# Mutations in a minibinder against an IrrE N-terminal-like domain-containing protein

The target was the IrrE N-terminal-like domain-containing protein of Fusobacterium nucleatum subsp. polymorphum.

Target sequence: MIYEYNPDYEGAKQLAYEVLIKYSSSEIPIDLRTIIKKYRNIRMISFSKFMKIMNLSYEDLVDKFGSEHGFTIYDELEDKYMIAYNEMDSIEVQRWTQGHELGHILKGHLKSEEYTLIHYNHGKHPMEQEANTFAKHLLVPFPLVNLLAQSFSNKTISQWDIIFLFNVSDITAHYIIEHLKKLYFIPSVFLLENKFKDAICRYVKNSGRDFNIS

Starting binder sequence: MSIEELKKKIDEKILKKFLKALEEAIKNPDKESEKILKEFEEIVEKADRQEVDAIAQLLKAALKPEMHKNPEAAELLQDMYKLAKRINNKKR

The two are predicted to dock like this:
């Protein structure tokens, strides 16, 4: 009842691919710092540095900002964003957090009145679903997963291929594999595939498996 | 992050024990699997969260070339990786 719209899943996905094409390096796993550095109005800070500057305990930080993993502060006066992330999290969780927060920023969520309410309705709000969709497709682009699978002779991949190549958690890789099973096709995105094809080729050639890449 | 950068995140004493366990897991996975897992569990319990994360990343790097080439080692390395992640999730 609080939510006035359905999540823009397709828009979040396409935005992630656009960001990869424009701002990512050609390497996999995707380097969030390289991407974020392209935005002059976005900065990152670790929880420890943020707590020191703000004179907050970890408990106070989590109570105040509602997350053990990360959040974003928007400075309306300067039109600038600060992504705070928990450096004690695994590298995979840190990358997910940064991608999720970038999704909020690029979808314009922090400029919306509804965002201030998301704190108490986390997980069910369309904005959270949009940010999750953005992070998922930024870190594990489905056209690249398809290209990877088609590069092997048996046309199959496992969650370990997702983990090794894209450096995401076991849980994330599991959900990616389950999502892919429900799709009957994955649209090709030439600019994205062309940008990353060499990284995929290197992974395939070093996998110890049969492949048909020329 | 490079292999050397990951190693620097881990206490020297802990790293030495881990690398020895890793070498044994690759060379003698069948015969020593239970002993290796028990020793590895002790290593992970003593390490802090960032050290265990670095160990998990090193395990992934070691597992990748073994996955389809050395099935017994790959299975043991997978078990070690899963164990590290489970223990680390409990740490604060």

None of these binders was made or assayed; all structures and effects on binding are predictions.

1. The first design carried K60R in helix 4 of the binder, where Lys60 formed a salt bridge with target Glu92, lay against Ile163 and hydrogen-bonded to Asn167. Its predicted target affinity was lower than that of the starting design. Arg60 kept the Ile163 and Asn167 contacts but lost the salt bridge, which suggested that the shape of the side chain mattered as well as its charge. Lys60 was retained.

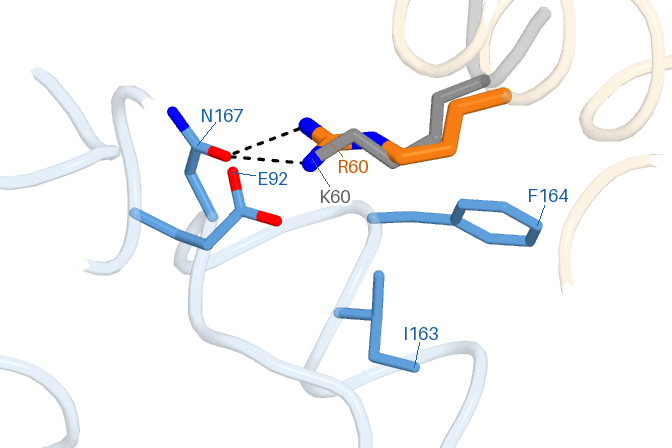
K60R, with the old side chain in gray, the new one in orange, and target Glu92, Ile163, Phe164 and Asn167 in blue. Dashes in these pictures mark polar contacts in a single prediction; the discussion ignores those that don't recur across predictions.

2. D79K, K85S and N89R were combined in helix 5. Binder Lys85 formed a salt bridge with target Glu92, while Asp79 and Asn89 had no lasting contact with the target. Predicted binding by this variant surpassed that of the starting design. Neither Lys79 nor Ser85 engaged the target steadily, but Arg89 formed a salt bridge with target Asp170 and rested on Ile171, and binder Lys82 came against target Trp160. The new ion pair plausibly outweighed the lost one, although this design could not separate the mutations. All three were carried forward.

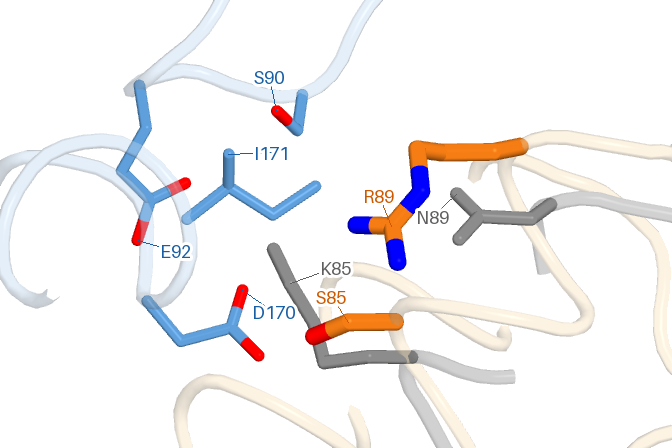
N89R and K85S, shown with target Ser90, Glu92, Asp170 and Ile171.

3. R49L and K60H in helix 4 were joined by Y81F in helix 5. Binder Arg49 lay against target Met88, hydrogen-bonded to its backbone and paired with Asp89; Lys60 bonded to target Glu92 and Asn167; and Tyr81 touched target Trp160. With these mutations, the modelled interaction was severely undermined. The binder could not be placed reliably, so no new contacts could be assigned. Removing two positive partners of target carboxylates may have contributed, and the set was discarded.

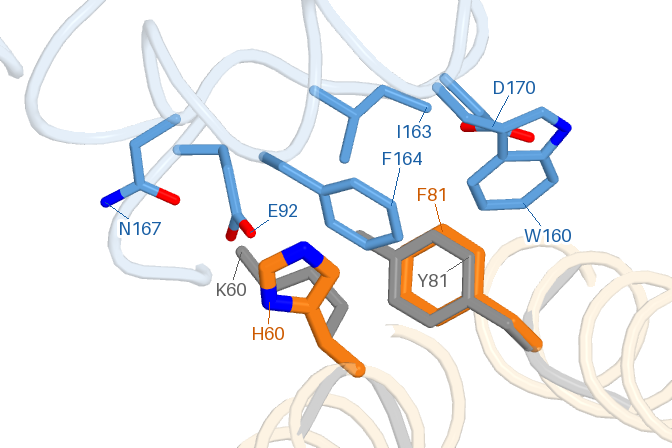
K60H and Y81F laid onto the earlier design's pose, with target Glu92, Trp160, Ile163, Phe164, Asn167 and Asp170.

4. R49V alone replaced the helix 4 arginine that engaged target Met88 and Asp89. Given this mutation, predicted binding dropped below that of the best design so far. Val49 only grazed Met88, and the salt bridge between binder Arg89 and target Asp170 also disappeared. A short, nonpolar side chain can supply neither the hydrogen bond nor the ion pair of Arg49, which probably explained the decline. Arg49 stayed.

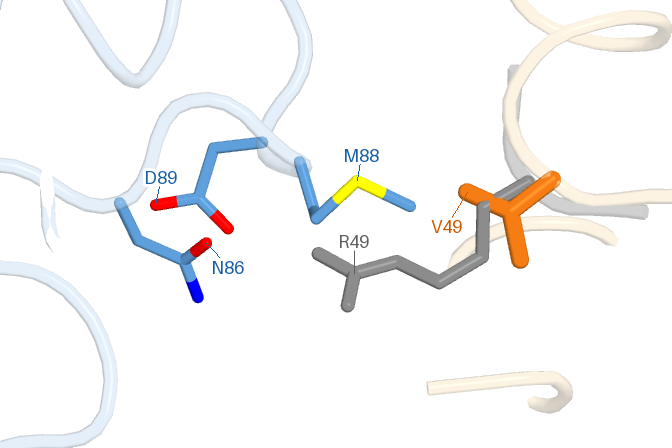
R49V beside target Asn86, Met88 and Asp89.

5. K82L changed a helix 5 lysine that leaned on target Trp160. The variant's computed affinity was far higher than that of the best design so far. Leu82 contacted both Trp160 and Asp170 of the target. Its compact, branched hydrocarbon probably covered the indole ring better than a flexible lysine did, with no charge to pull out of water. The mutation was carried forward.

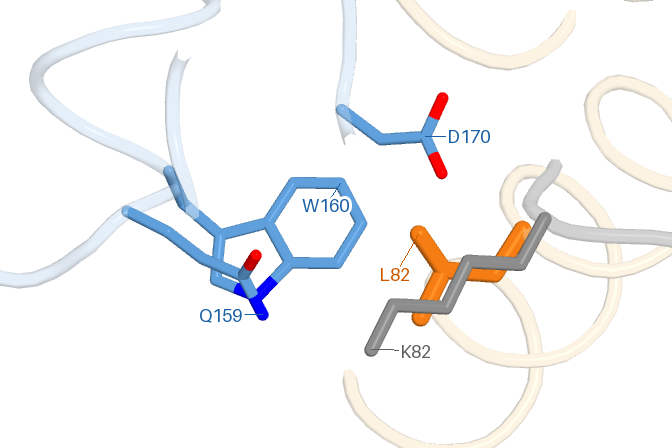
K82L with target Gln159, Trp160 and Asp170.

6. Q50H and L63F in helix 4 were combined with L82H in helix 5. Binder Gln50 touched target Met88, Leu63 sat against target Trp160 and Phe164, and Leu82 against target Trp160 and Asp170. Predicted binding by this variant trailed far behind that of the best design so far. No dependable arrangement of the complex emerged. A bulkier ring at 63 and a more polar one at 82 may have disturbed the fit around Trp160, but no single mutation could be blamed, and none was kept.

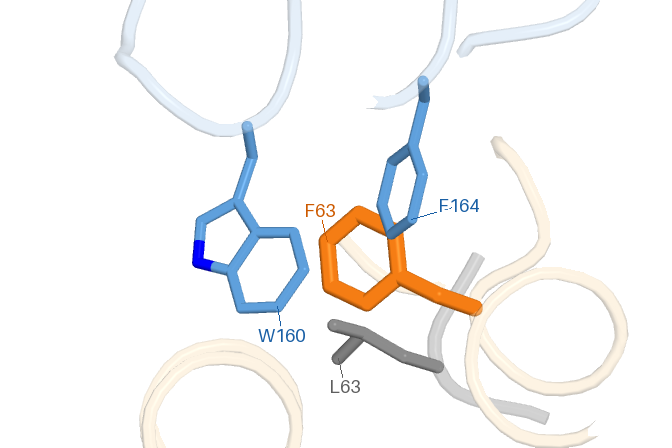
L63F with target Trp160 and Phe164.

7. Q57M replaced a helix 4 glutamine that hydrogen-bonded to target Glu92. Owing to this mutation, the predicted interaction was weakened. Met57 touched target Ile91 instead, and binder Asp53 no longer lay close to the like charge of Glu92. Neither the nonpolar contact nor the eased repulsion appeared to repay the lost hydrogen bond. Gln57 was retained.

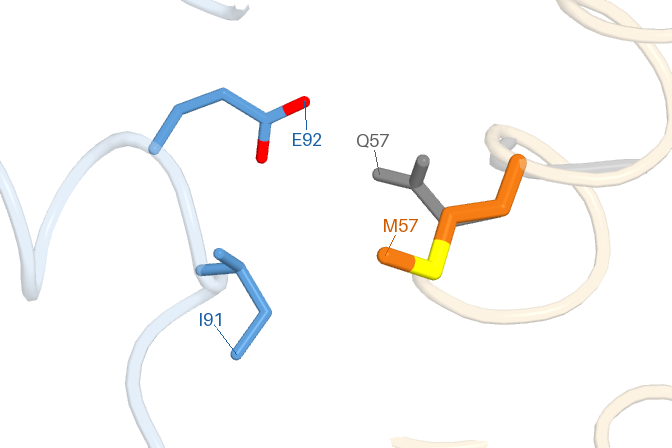
Q57M near target Ile91 and Glu92.

8. R89N restored the starting residue in helix 5, where binder Arg89 paired with target Asp170 and lay along Ile171. With this reversion, expected binding fell sharply from that of the best design so far. Asn89 made no salt bridge and scarcely reached Ile171. This isolated one mutation of design 2 and supported the inference that the long, charged arginine had contributed to that gain. Arg89 was kept.

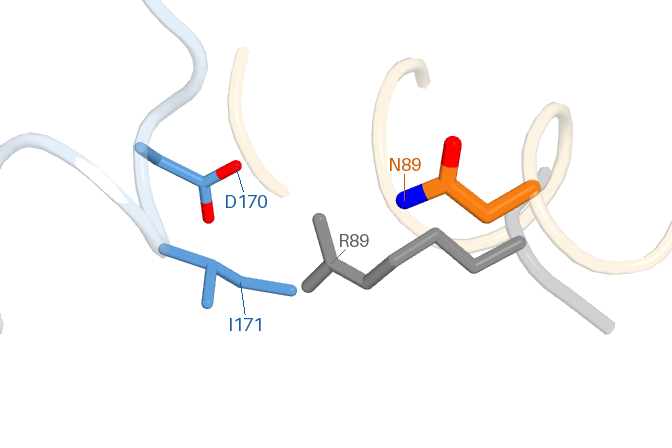
R89N with target Asp170 and Ile171.

9. R49V, Q57K and K64H all lay in helix 4. Binder Arg49 engaged target Met88 and Asp89, Gln57 hydrogen-bonded to target Glu92, and Lys64 rested on target Phe164. Predicted affinity was far lower than that of the best design so far. The binder's position was too uncertain for contacts to be read. R49V had already been unfavorable alone, but the shares of the other two mutations remained unknown. All three were dropped.

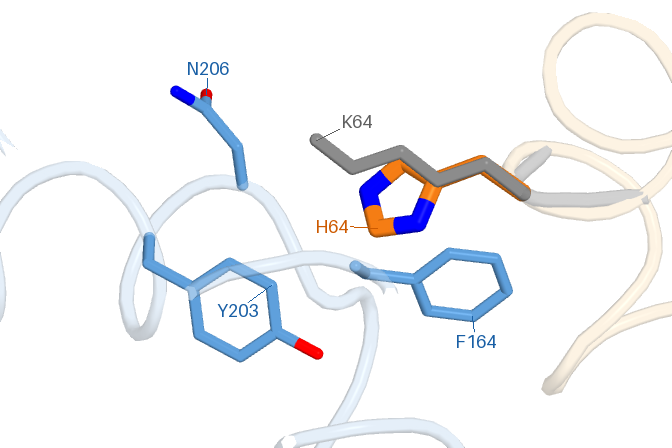
K64H laid onto the earlier design's pose, with target Phe164, Tyr203 and Asn206.

10. R89K exchanged the helix 5 arginine that contacted target Asp170 and Ile171 for another basic residue. Modelled binding by this variant fell far short of that of the best design so far. Lys89 still touched Ile171 but formed no salt bridge, while binder Ser85 gained a hydrogen bond to Asp170. Taken with R89N, this suggested that the ion pair needed arginine's reach and broad guanidinium group. The mutation was not adopted.

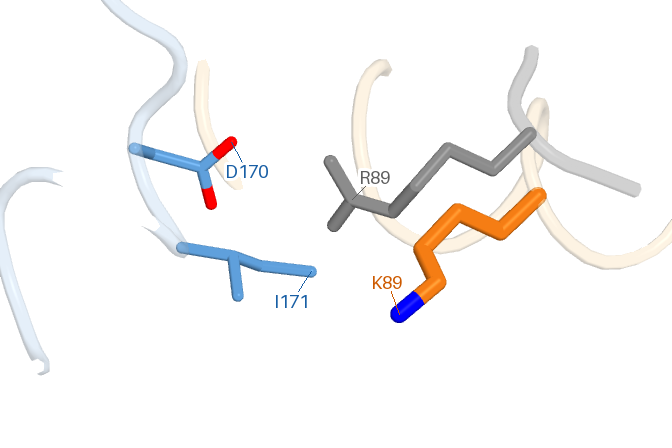
R89K with target Asp170 and Ile171.

11. R49M and K64R in helix 4 were made together with Y81L in helix 5. Binder Arg49 engaged target Met88 and Asp89, Lys64 touched target Phe164, and Tyr81 lay against target Trp160 and Ile163. As a result of these mutations, the computed interaction was greatly weakened. Met49 only brushed Met88, Arg64 shifted to target Tyr203, and Leu81 kept Trp160 but lost Ile163. A new salt bridge from binder Arg92 to target Asp89 apparently could not offset these losses, whose separate costs were unresolved. The set was discarded.

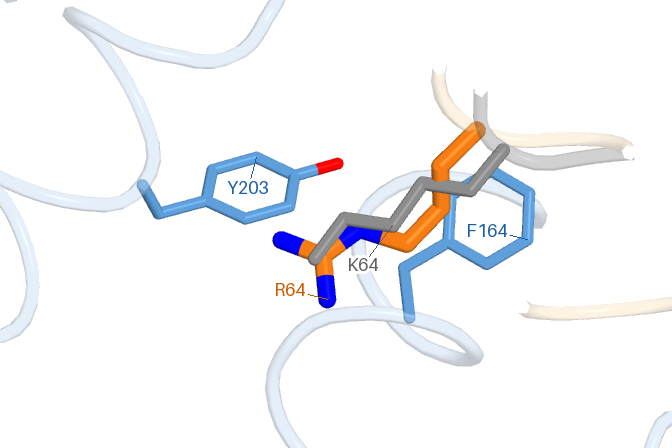
K64R with target Phe164 and Tyr203.

12. Q78E altered a helix 5 glutamine lying against target Trp160. Given this mutation, predicted binding dropped steeply relative to the best design so far. Glu78 still touched Trp160, so the contacts did not explain the result. One possibility was that a carboxylate cost more than a neutral amide to shield from water beside the ring. Gln78 stayed.

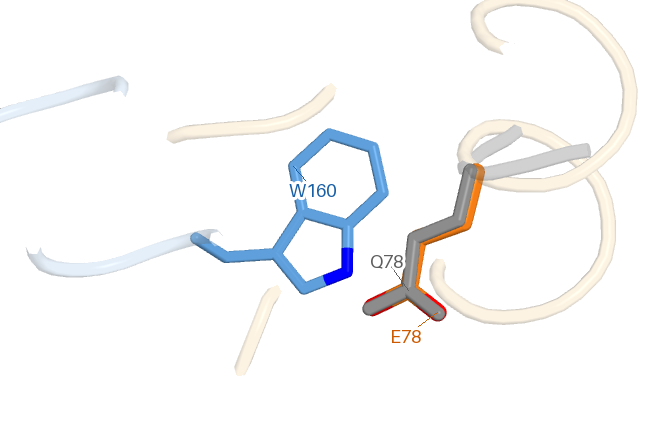
Q78E next to target Trp160.

13. L82E replaced the helix 5 leucine that contacted target Trp160 and Asp170. The variant's expected affinity was much lower than that of the best design so far. Glu82 remained on Trp160 but no longer touched Asp170. Repulsion between the carboxylates and poorer nonpolar cover of the tryptophan were likely causes, consistent with leucine's earlier advantage over lysine. Leu82 was retained.

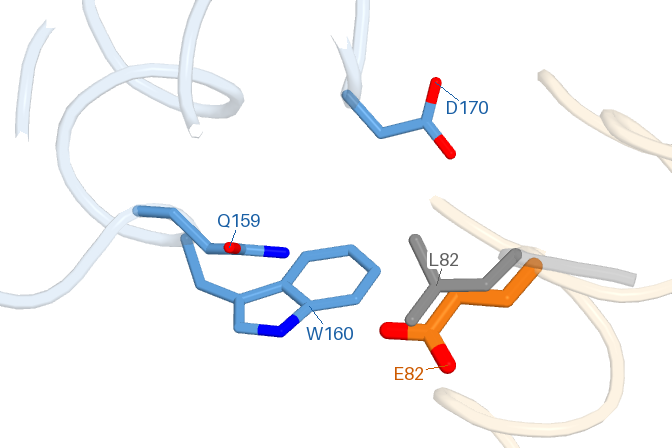
L82E with target Gln159, Trp160 and Asp170.

14. K64D reversed the charge of a helix 4 residue that rested on target Phe164. Predicted binding by this variant lagged far behind that of the best design so far. The complex could not be modelled with confidence, leaving the cause uncertain. Aspartate lacks the long hydrocarbon stem that lysine can lay against a ring, and its negative charge may also have been unwelcome. Lys64 was kept.

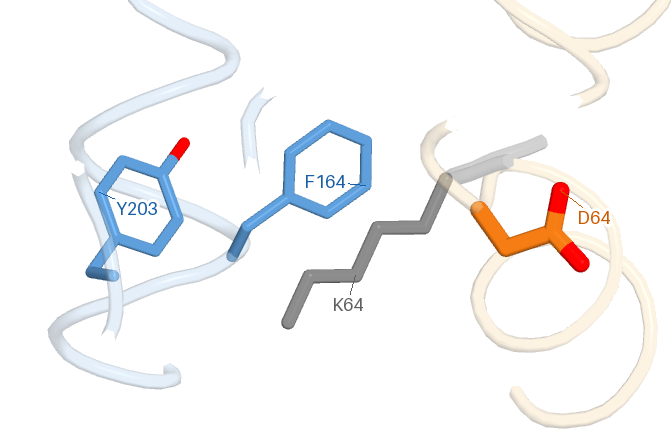
K64D laid onto the earlier design's pose, with target Phe164 and Tyr203.

15. N88Q lengthened binder Asn88, a helix 5 residue with no persistent target contact. Due to this mutation, the predicted interaction was reinforced. Gln88 hydrogen-bonded to the backbone of target Met88 and touched Ser90, while binder Arg49 gave up its own hydrogen bond to that backbone. The extra methylene probably brought the amide within reach of this target loop. The mutation was carried forward.

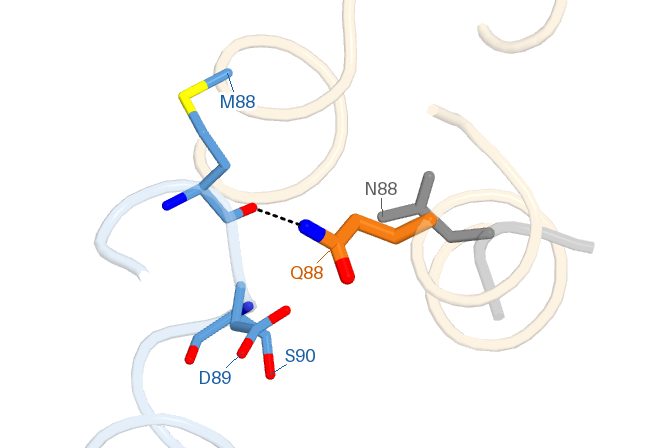
N88Q with target Met88, Asp89 and Ser90.

16. H68E, in the loop after helix 4, was combined with L82Y and S85N in helix 5. Binder His68 touched target Arg209, Leu82 contacted target Trp160 and Asp170, and Ser85 grazed Asp170. With these mutations, computed binding declined from that of the best design so far. Glu68 touched Arg209 without forming a salt bridge, Tyr82 kept both contacts and added a hydrogen bond to target Gln159, and Asn85 remained marginal. Binder Gln88 lost its contact with target Ser90. That loss or the larger, more polar residue at 82 may have been responsible, but neither was isolated. The set was not kept.

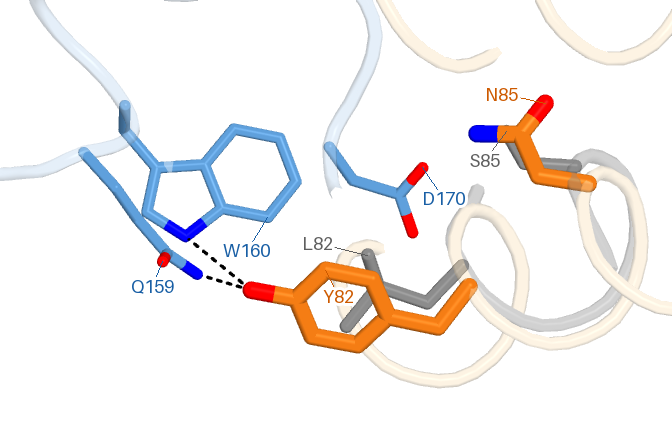
L82Y and S85N with target Gln159, Trp160 and Asp170.

Design 15 was the best overall, carrying D79K, K82L, K85S, N88Q and N89R. Its predicted binding was far better than that of the starting design, and its interface was modelled with confidence.

Final binder sequence: MSIEELKKKIDEKILKKFLKALEEAIKNPDKESEKILKEFEEIVEKADRQEVDAIAQLLKAALKPEMHKNPEAAELLQKMYLLASRIQRKKR

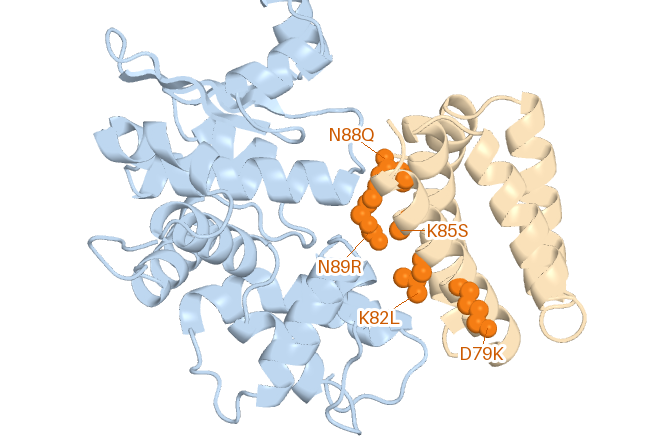
The final complex, with the target in pale blue, the binder in pale orange and side chains that differ from the start as orange spheres.

Overall, the predictions favored a binder that covered target Trp160, Ile163 and Phe164 with largely nonpolar surface, supplied by Leu63, Met67, Tyr81 and Leu82 and bordered by Gln78 and Lys64. Single mutations supported leucine at 82, a neutral amide at 78 and lysine over aspartate at 64, whereas the case for the other three rested mainly on their contacts.

Around this patch, the predictions favored specific polar partners: arginine at binder position 89 for target Asp170, arginine at 49 for target Met88 and Asp89, lysine at 60 and glutamine at 57 for target Glu92, and glutamine at 88 for the backbone of target Met88. They disfavored acidic residues at binder positions 64, 78 and 82 and the nonpolar replacements tried at 49 and 57. They also disfavored exchanging lysine and arginine at 60 or 89, where each swap preserved the charge but lost the salt bridge.